User: What surface of the target does this nanobody cover?

Reply: It covers a largely nonpolar patch of strands, plus nearby loops, on the immunoglobulin domain-containing protein oig-4. All structures and binding outcomes here are computed, and none is measured in an assay.

User: These are the sequences, each numbered sequentially along its chain.

Target: MSFRLWGRCIFFFCFLLEAIDSRGGRRGGKGKGKSNLQFAQVAEFSLVQTVLSDNRSAQIITGSHFSQTYRLGYKLLIICKARGDPRPTIKWYKEGAEIQPKASIHYYEKPIENDTIWSKLEVDPATMGDQGVYACVANNPHGVMAKNFKAEYTY

Starting nanobody: QVQLQESGGGLVQAGGSLRLSCAASERTYSIFGMGWFRQGPGKEREFAAAIFRYGGITYYADSVKGRFTISRDNDKNTVYLQMNSLKPDDTAVYYCAANTFGILNRGLSPEQFDYWGQGTQVTVSS

Structure prediction before any mutation:
Amino acid sequence: MSFRLWGRCIFFFCFLLEAIDSRGGRRGGKGKGKSNLQFAQVAEFSLVQTVLSDNRSAQIITGSHFSQTYRLGYKLLIICKARGDPRPTIKWYKEGAEIQPKASIHYYEKPIENDTIWSKLEVDPATMGDQGVYACVANNPHGVMAKNFKAEYTY
Amino acid sequence: QVQLQESGGGLVQAGGSLRLSCAASERTYSIFGMGWFRQGPGKEREFAAAIFRYGGITYYADSVKGRFTISRDNDKNTVYLQMNSLKPDDTAVYYCAANTFGILNRGLSPEQFDYWGQGTQVTVSS
Repeated sequence: MSFRLWGRCIFFFCFLLEAIDSRGGRRGGKGKGKSNLQFAQVAEFSLVQTVLSDNRSAQIITGSHFSQTYRLGYKLLIICKARGDPRPTIKWYKEGAEIQPKASIHYYEKPIENDTIWSKLEVDPATMGDQGVYACVANNPHGVMAKNFKAEYTY
Repeated sequence: QVQLQESGGGLVQAGGSLRLSCAASERTYSIFGMGWFRQGPGKEREFAAAIFRYGGITYYADSVKGRFTISRDNDKNTVYLQMNSLKPDDTAVYYCAANTFGILNRGLSPEQFDYWGQGTQVTVSS
């Protein structure tokens, strides 16, 4: 019943807006609907974790805040940590495209235990052209997950 | 709210080809995956193909692998389903679907998609 999406509860949660904020929000037609926006947002996060959860699929478990401000000439740092079985790989994108190499861009990663990987994208020094939407994408044979980060400079 | 507009359905002879298109109303970071489901006469809606926003990652049902190709327009939130070597069993209503959750698991199911188009009929005559 719901219109938004037929939704009914199509995985929307209000108190987890940061998860929705980073998504950037149902199916299935079977009516897990959403009867209104605030309820839909709350249901989305919980239902996504419940319905889309797979013990083995790649999941991003922690990461930097969606809004990333940096000062010109200083560093821009964005972090993602993902878990899965097998351990996921992480790749970084900017504005939907794979990031091209350049001298200011460095990648760091650290495997943790047998199922987790920590990854950091560093831009040093960061310039005006480094603004935009970045994404980390965690992938393994069982699934894929992405989170977005919006980088903006300050004066 | 995402609105999906499908086009390209129609009648085609067995062995022929058809290309479906689906345009999403929003060009935003909130759409992480798009795909196609189909529902044949008297059958449940089943997965056909999906494409993830990043990395060129695609998924296909076994029944369509090698014959169908999903692709994405670089400049728009538009996906295409190129359907080759069509068979009468491919006759179905094809639904475009979108995922704003940022997660696609291999057991692709309707619950992984939160926005749906109205459907377009594909009929493959023998």

The first step puts arginine in place of the binder's Asn105, in CDR3. Is binding up, down or flat?

Reply: Up, in the prediction, so this becomes the working design. Asn105 hydrogen-bonds to the target's Ser57 and Leu52 backbone, whereas arginine only brushes Ser57, Asp54, His142 and their neighbours. The binder resettles, and these light contacts don't explain the gain.

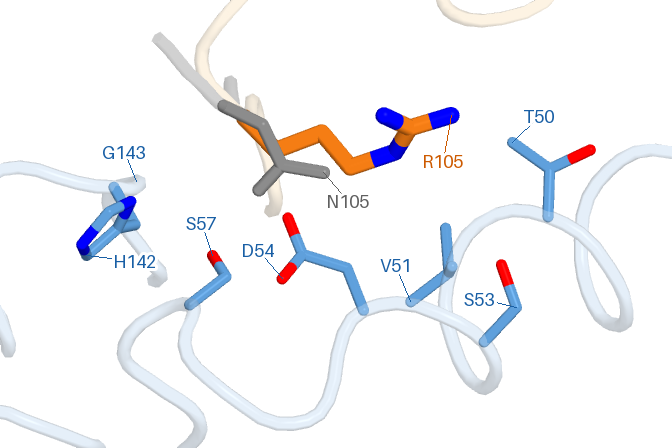
Arginine (orange) in place of Asn105 (gray), with target residues in blue, including Asp54, Ser57 and His142. These views use one predicted model apiece and draw its polar contacts as dashes; the text follows the consensus of the predictions, so the two can differ.

User: Is lysine in place of Tyr54, in CDR2, bad news for binding?

Reply: Yes, very bad news computationally, with no reliable placement of the binder. Tyrosine lies against the target's Tyr93, Gly96, Ala135, Val137 and Ala146 and hydrogen-bonds to Asn148. A flexible, charged chain probably suits that mostly nonpolar patch poorly.

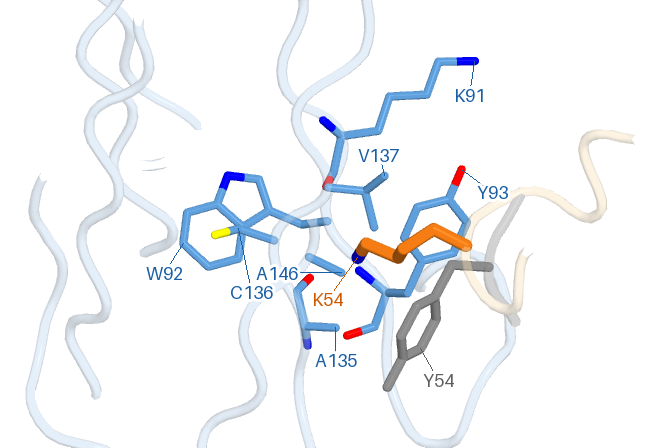
Lysine in place of Tyr54, overlaid on the earlier pose near target Tyr93, Ala135 and Val137.

User: Judge histidine in place of Phe52, also in CDR2. Does binding drop?

Reply: Yes, predicted binding drops sharply, and no dependable pose emerges. Phenylalanine rests on the target's Val144 and Ala146, which likely need a larger, greasier ring than histidine's.

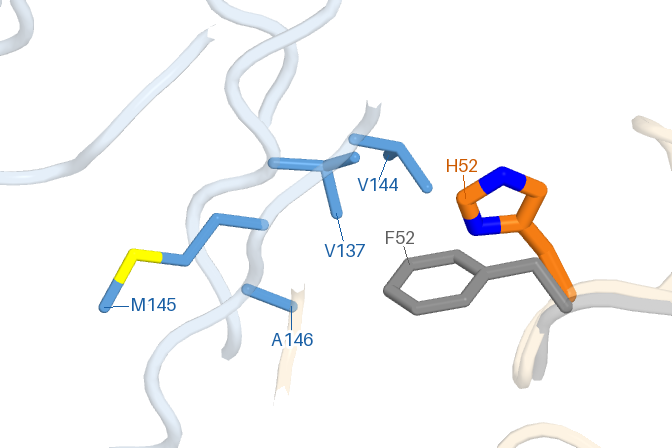
Histidine in place of Phe52, overlaid on the earlier pose near target Val144 and Ala146.

User: Is the binder improved by methionine in place of Phe52?

Reply: It appears not; modelled binding worsens. Methionine keeps the target's Val144 but loses Ala146, while the binder's Phe32 leaves Asn148 for Val144 and Met145. Even with a new salt bridge from binder Arg105 to target Asp54, a nonpolar chain seems no substitute for the ring.

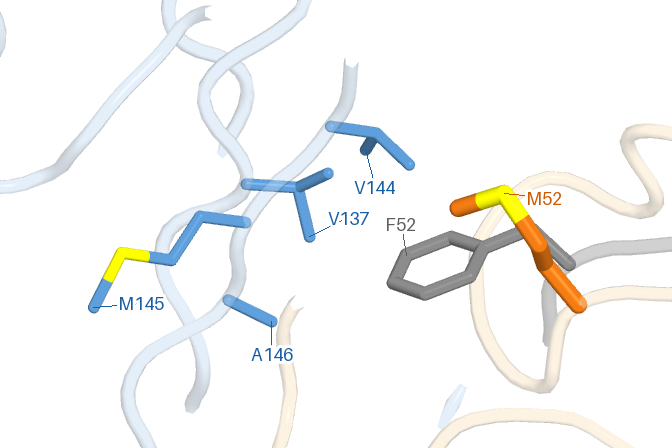
Methionine in place of Phe52, near target Val144 and Ala146.

User: Up, down or flat with phenylalanine in place of Asp114, in CDR3?

Reply: Down, by prediction. Aspartate has no lasting contact in the working design, and phenylalanine reaches the target's Ala43, Glu44 and Leu47. The binder moves and its Tyr29 loses target Phe66, but the contacts don't clearly explain the decline.

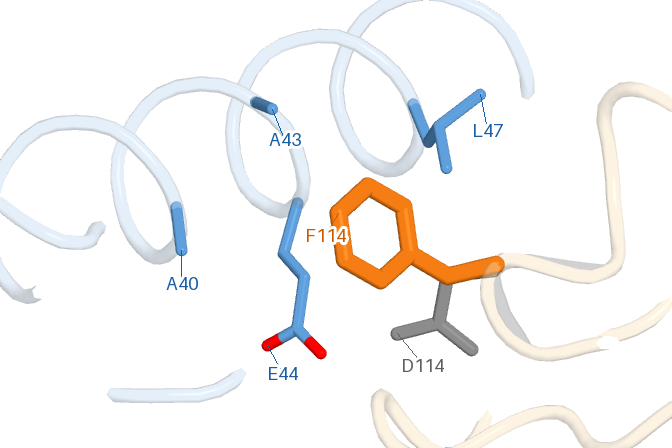
Phenylalanine in place of Asp114 near target Ala43, Glu44 and Leu47, with the old binder overlaid on the new pose.

User: Is proline in place of Phe32, in CDR1, bad news?

Reply: Yes, binding is expected to weaken. Phenylalanine covers the target's Ala146 and Asn148, while proline holds neither. The binder's Tyr29 also loses its backbone hydrogen bond to Asn148, so proline may distort the loop too.

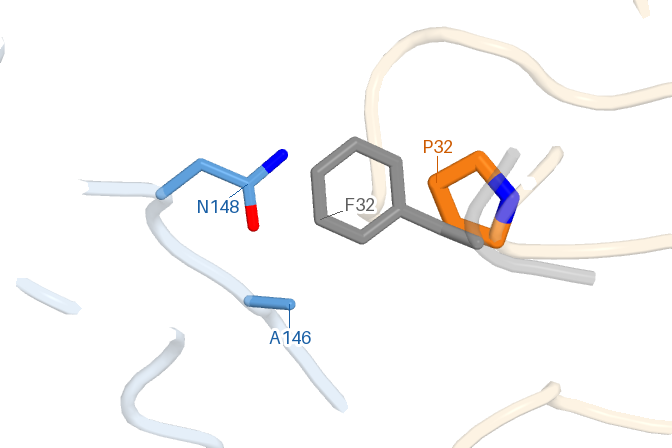
Proline in place of Phe32, near target Ala146 and Asn148.

User: Does binding drop with arginine in place of Phe52?

Reply: Yes, steeply in the prediction, which finds no trustworthy pose. Trading the ring on the target's Val144 and Ala146 for a charge probably leaves that charge without a partner.

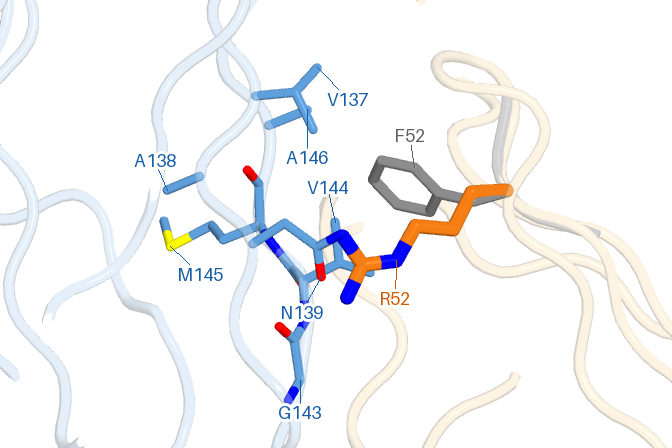
Arginine in place of Phe52, overlaid on the earlier pose near target Val144 and Ala146.

User: Does leucine in place of Tyr59, in CDR2, improve the binder?

Reply: It appears not; computed binding is far worse. Tyrosine only grazes the target's Val144, and leucine makes no lasting contact. So small a loss doesn't explain the result, though the ring may brace the binder's own loops.

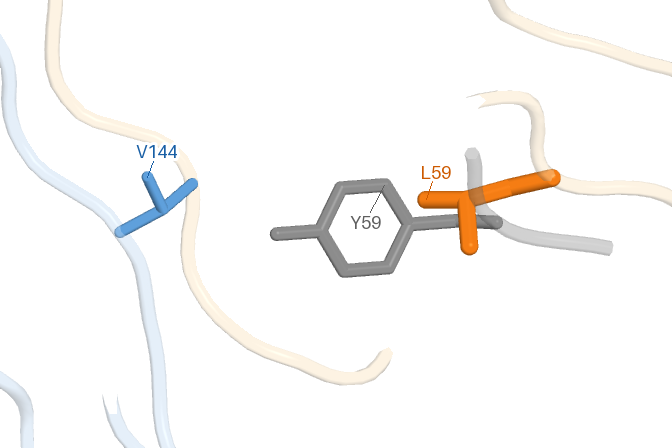
Leucine in place of Tyr59, near target Val144.

User: Which way does binding go with threonine in place of Leu104, in CDR3?

Reply: Down, in the model. Leucine's backbone hydrogen-bonds to that of target Val144, but with threonine the binder sits differently and this residue meets target Ser57 instead. The side chain evidently may matter even where the backbone makes the bond.

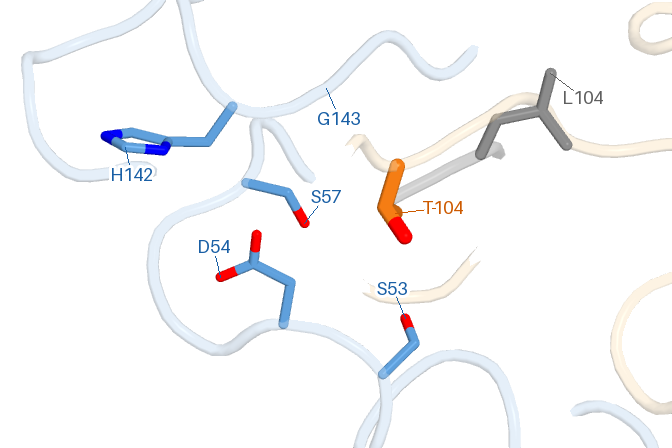
Threonine in place of Leu104 near target Ser57 and His142, with the old binder overlaid on the new pose.

User: Is tryptophan in place of Tyr54 bad news?

Reply: Yes, predicted binding falls. Tryptophan covers the same target patch and touches Asn148 without hydrogen-bonding to it. The binder shifts, suggesting the larger ring fits less comfortably.

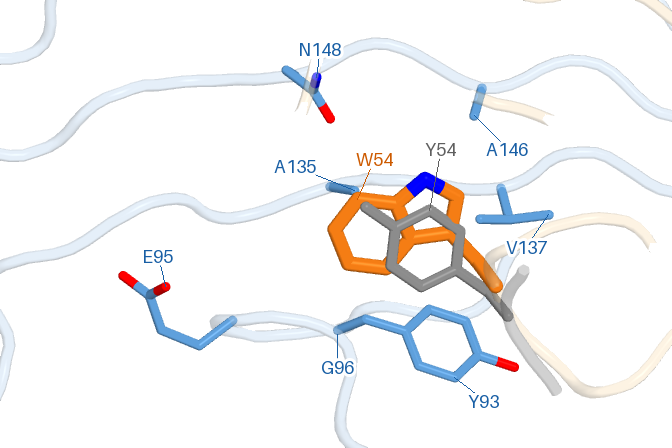
Tryptophan in place of Tyr54, near target Tyr93, Val137 and Asn148.

User: Judge leucine in place of Tyr115, in CDR3. Does binding drop?

Reply: No, it holds about steady in the prediction, and the working design keeps tyrosine. Neither residue has a persistent target contact, which probably explains the tolerance despite some rearrangement elsewhere.

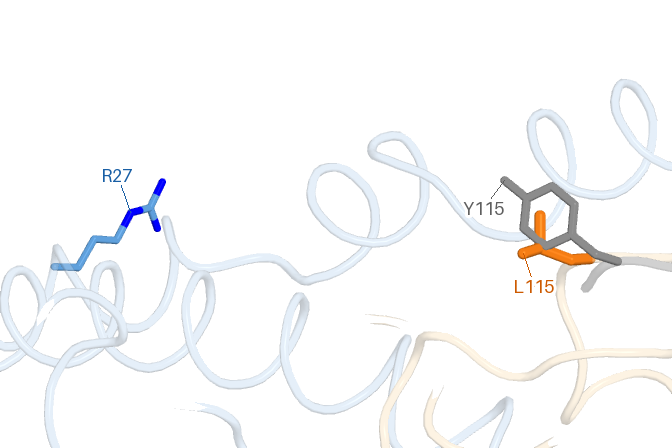
Leucine in place of Tyr115, with target Arg27.

User: Is the binder improved by valine in place of Gly102, in CDR3?

Reply: It appears not; modelled binding is much worse, with no credible pose. Glycine's backbone hydrogen-bonds to that of target Ala146. A branched side chain likely crowds this close approach or resists the backbone shape it needs.

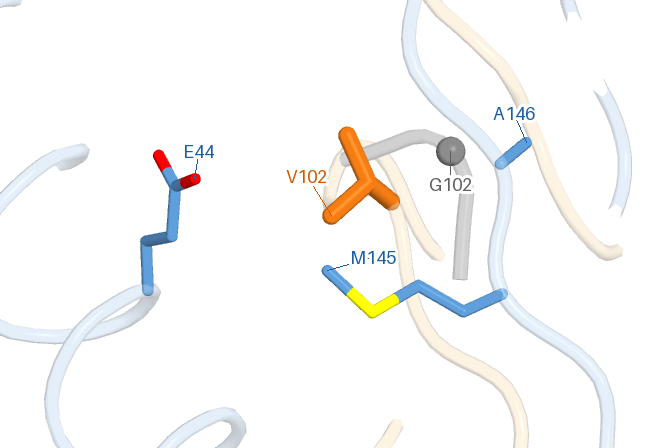
Valine in place of Gly102, near target Met145 and Ala146.

User: Up, down or flat with phenylalanine in place of Tyr54?

Reply: Flat, by prediction, so tyrosine stays. Phenylalanine keeps the packing from target Tyr93 to Ala146 but lacks the hydrogen bond to Asn148. That suggests ring size and shape matter more than the hydroxyl.

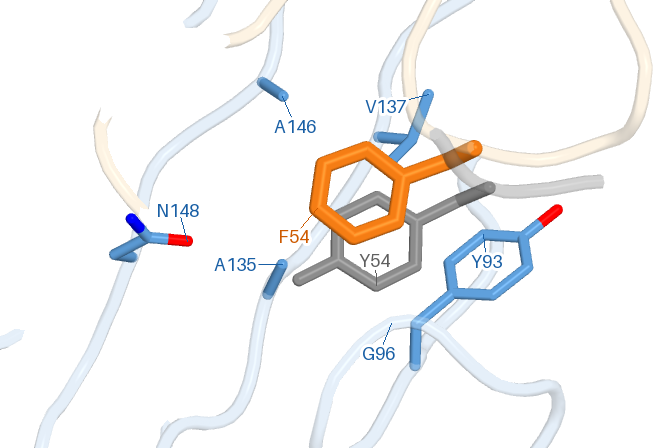
Phenylalanine in place of Tyr54, near target Tyr93, Val137 and Asn148.

User: Is phenylalanine in place of Tyr59 bad news?

Reply: No, it's good news for predicted binding, and the mutation joins Arg105 in the working design. Both rings just skim the target's Val144, so contacts don't account for the gain. Given the leucine result, this position seems to prefer a ring without needing the hydroxyl.

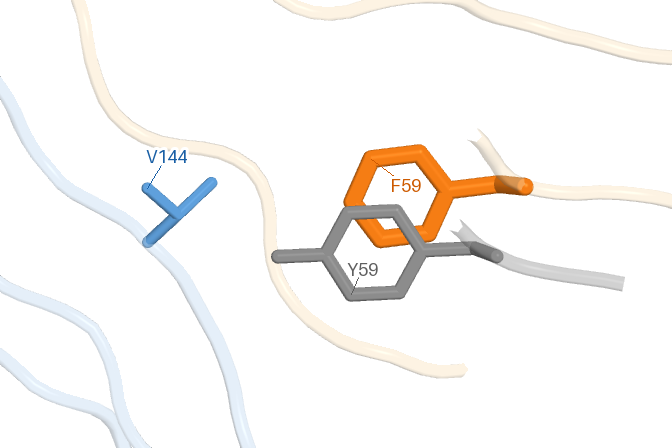
Phenylalanine in place of Tyr59, near target Val144.

User: Does binding drop with arginine in place of Ile103, in CDR3?

Reply: No, computed binding climbs, and the working design takes this mutation too. Isoleucine touches the target's Val51 and Met145. Arginine keeps Met145, adds Gln59, and hydrogen-bonds to Ser57 and the backbone of Ser57 and Ala58. Its long stem probably preserves nonpolar packing while its tip reaches polar partners.

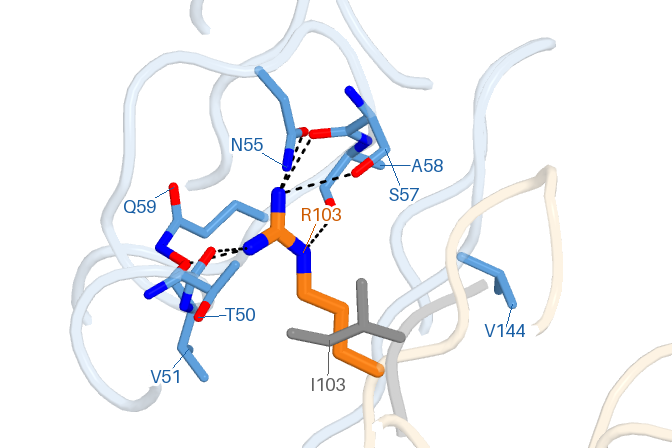
Arginine in place of Ile103, near target Ser57, Ala58 and Gln59.

User: Does tryptophan in place of Phe32 improve the binder?

Reply: It appears not; the prediction is far worse. Tryptophan adds target Lys147 to Ala146 and Asn148, but the binder's Tyr54 loses Ala146 and its hydrogen bond to Asn148, and its Phe52 loses Met145. The extra bulk seems to dislodge neighbouring rings.

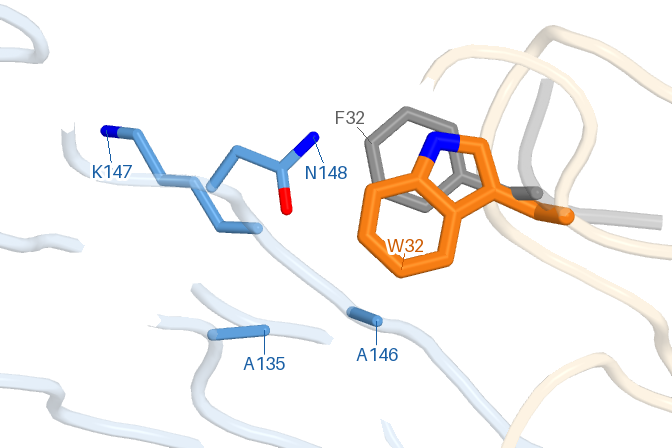
Tryptophan in place of Phe32, near target Ala146, Lys147 and Asn148.

User: Up, down or flat with methionine in place of Phe52, on the current working design?

Reply: Far down, in the model. Phenylalanine now spans the target's Val144, Met145 and Ala146, while methionine holds only Val144. The binder's Phe32 again leaves Asn148, perhaps to fill the gap.

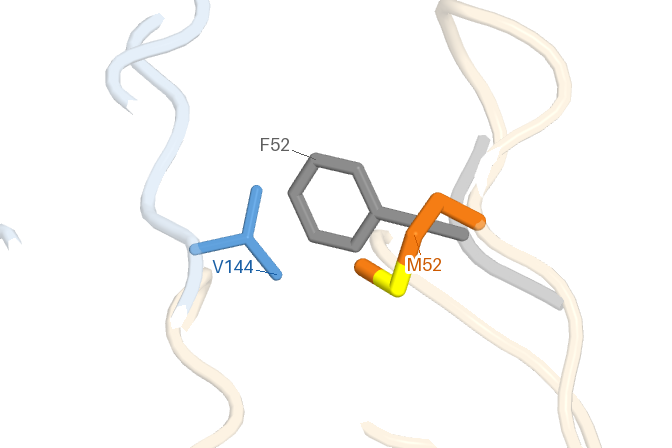
Methionine in place of Phe52 near target Val144, with the old binder overlaid on the new pose.

User: Which design is best overall?

Reply: The one carrying Phe59, Arg103 and Arg105. It is predicted to bind far better than the start, with a confidently modelled interface.

Final nanobody: QVQLQESGGGLVQAGGSLRLSCAASERTYSIFGMGWFRQGPGKEREFAAAIFRYGGITFYADSVKGRFTISRDNDKNTVYLQMNSLKPDDTAVYYCAANTFGRLRRGLSPEQFDYWGQGTQVTVSS

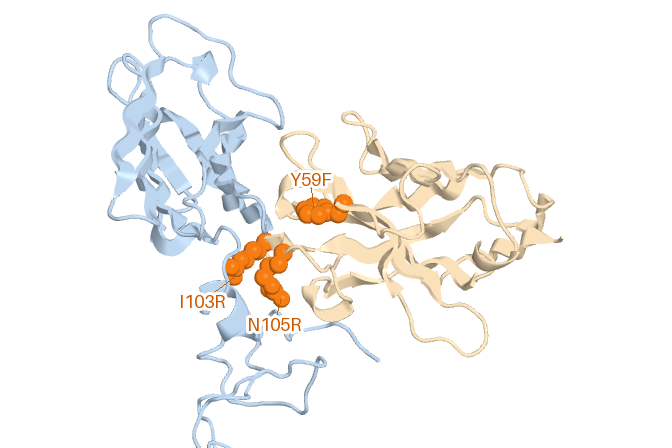
The final complex, with the target pale blue, the binder pale orange and the changed side chains as orange spheres.

User: What does this target want from a binder?

Reply: The predictions favor backbone pairing between the binder's Gly102, Leu104 and Arg106 and the target's Ala146, Val144 and His142. Beside that, they favor closely fitted rings on the binder: phenylalanine at 32 and 52, and tyrosine or phenylalanine at 54, over the patch formed by target Val137, Val144 and Ala146. They also favor arginine at binder position 103, bonding to the target's Ser57 and Ala58, and, for less clear reasons, arginine at 105 and phenylalanine at 59.

They disfavor charge at binder positions 52 and 54, histidine or methionine at 52, tryptophan at 32 or 54, proline at 32, leucine at 59, valine at 102, threonine at 104 and phenylalanine at 114. Extra contact alone does not improve predicted binding here, and preserving the fit of the rings and paired backbone seems to matter more.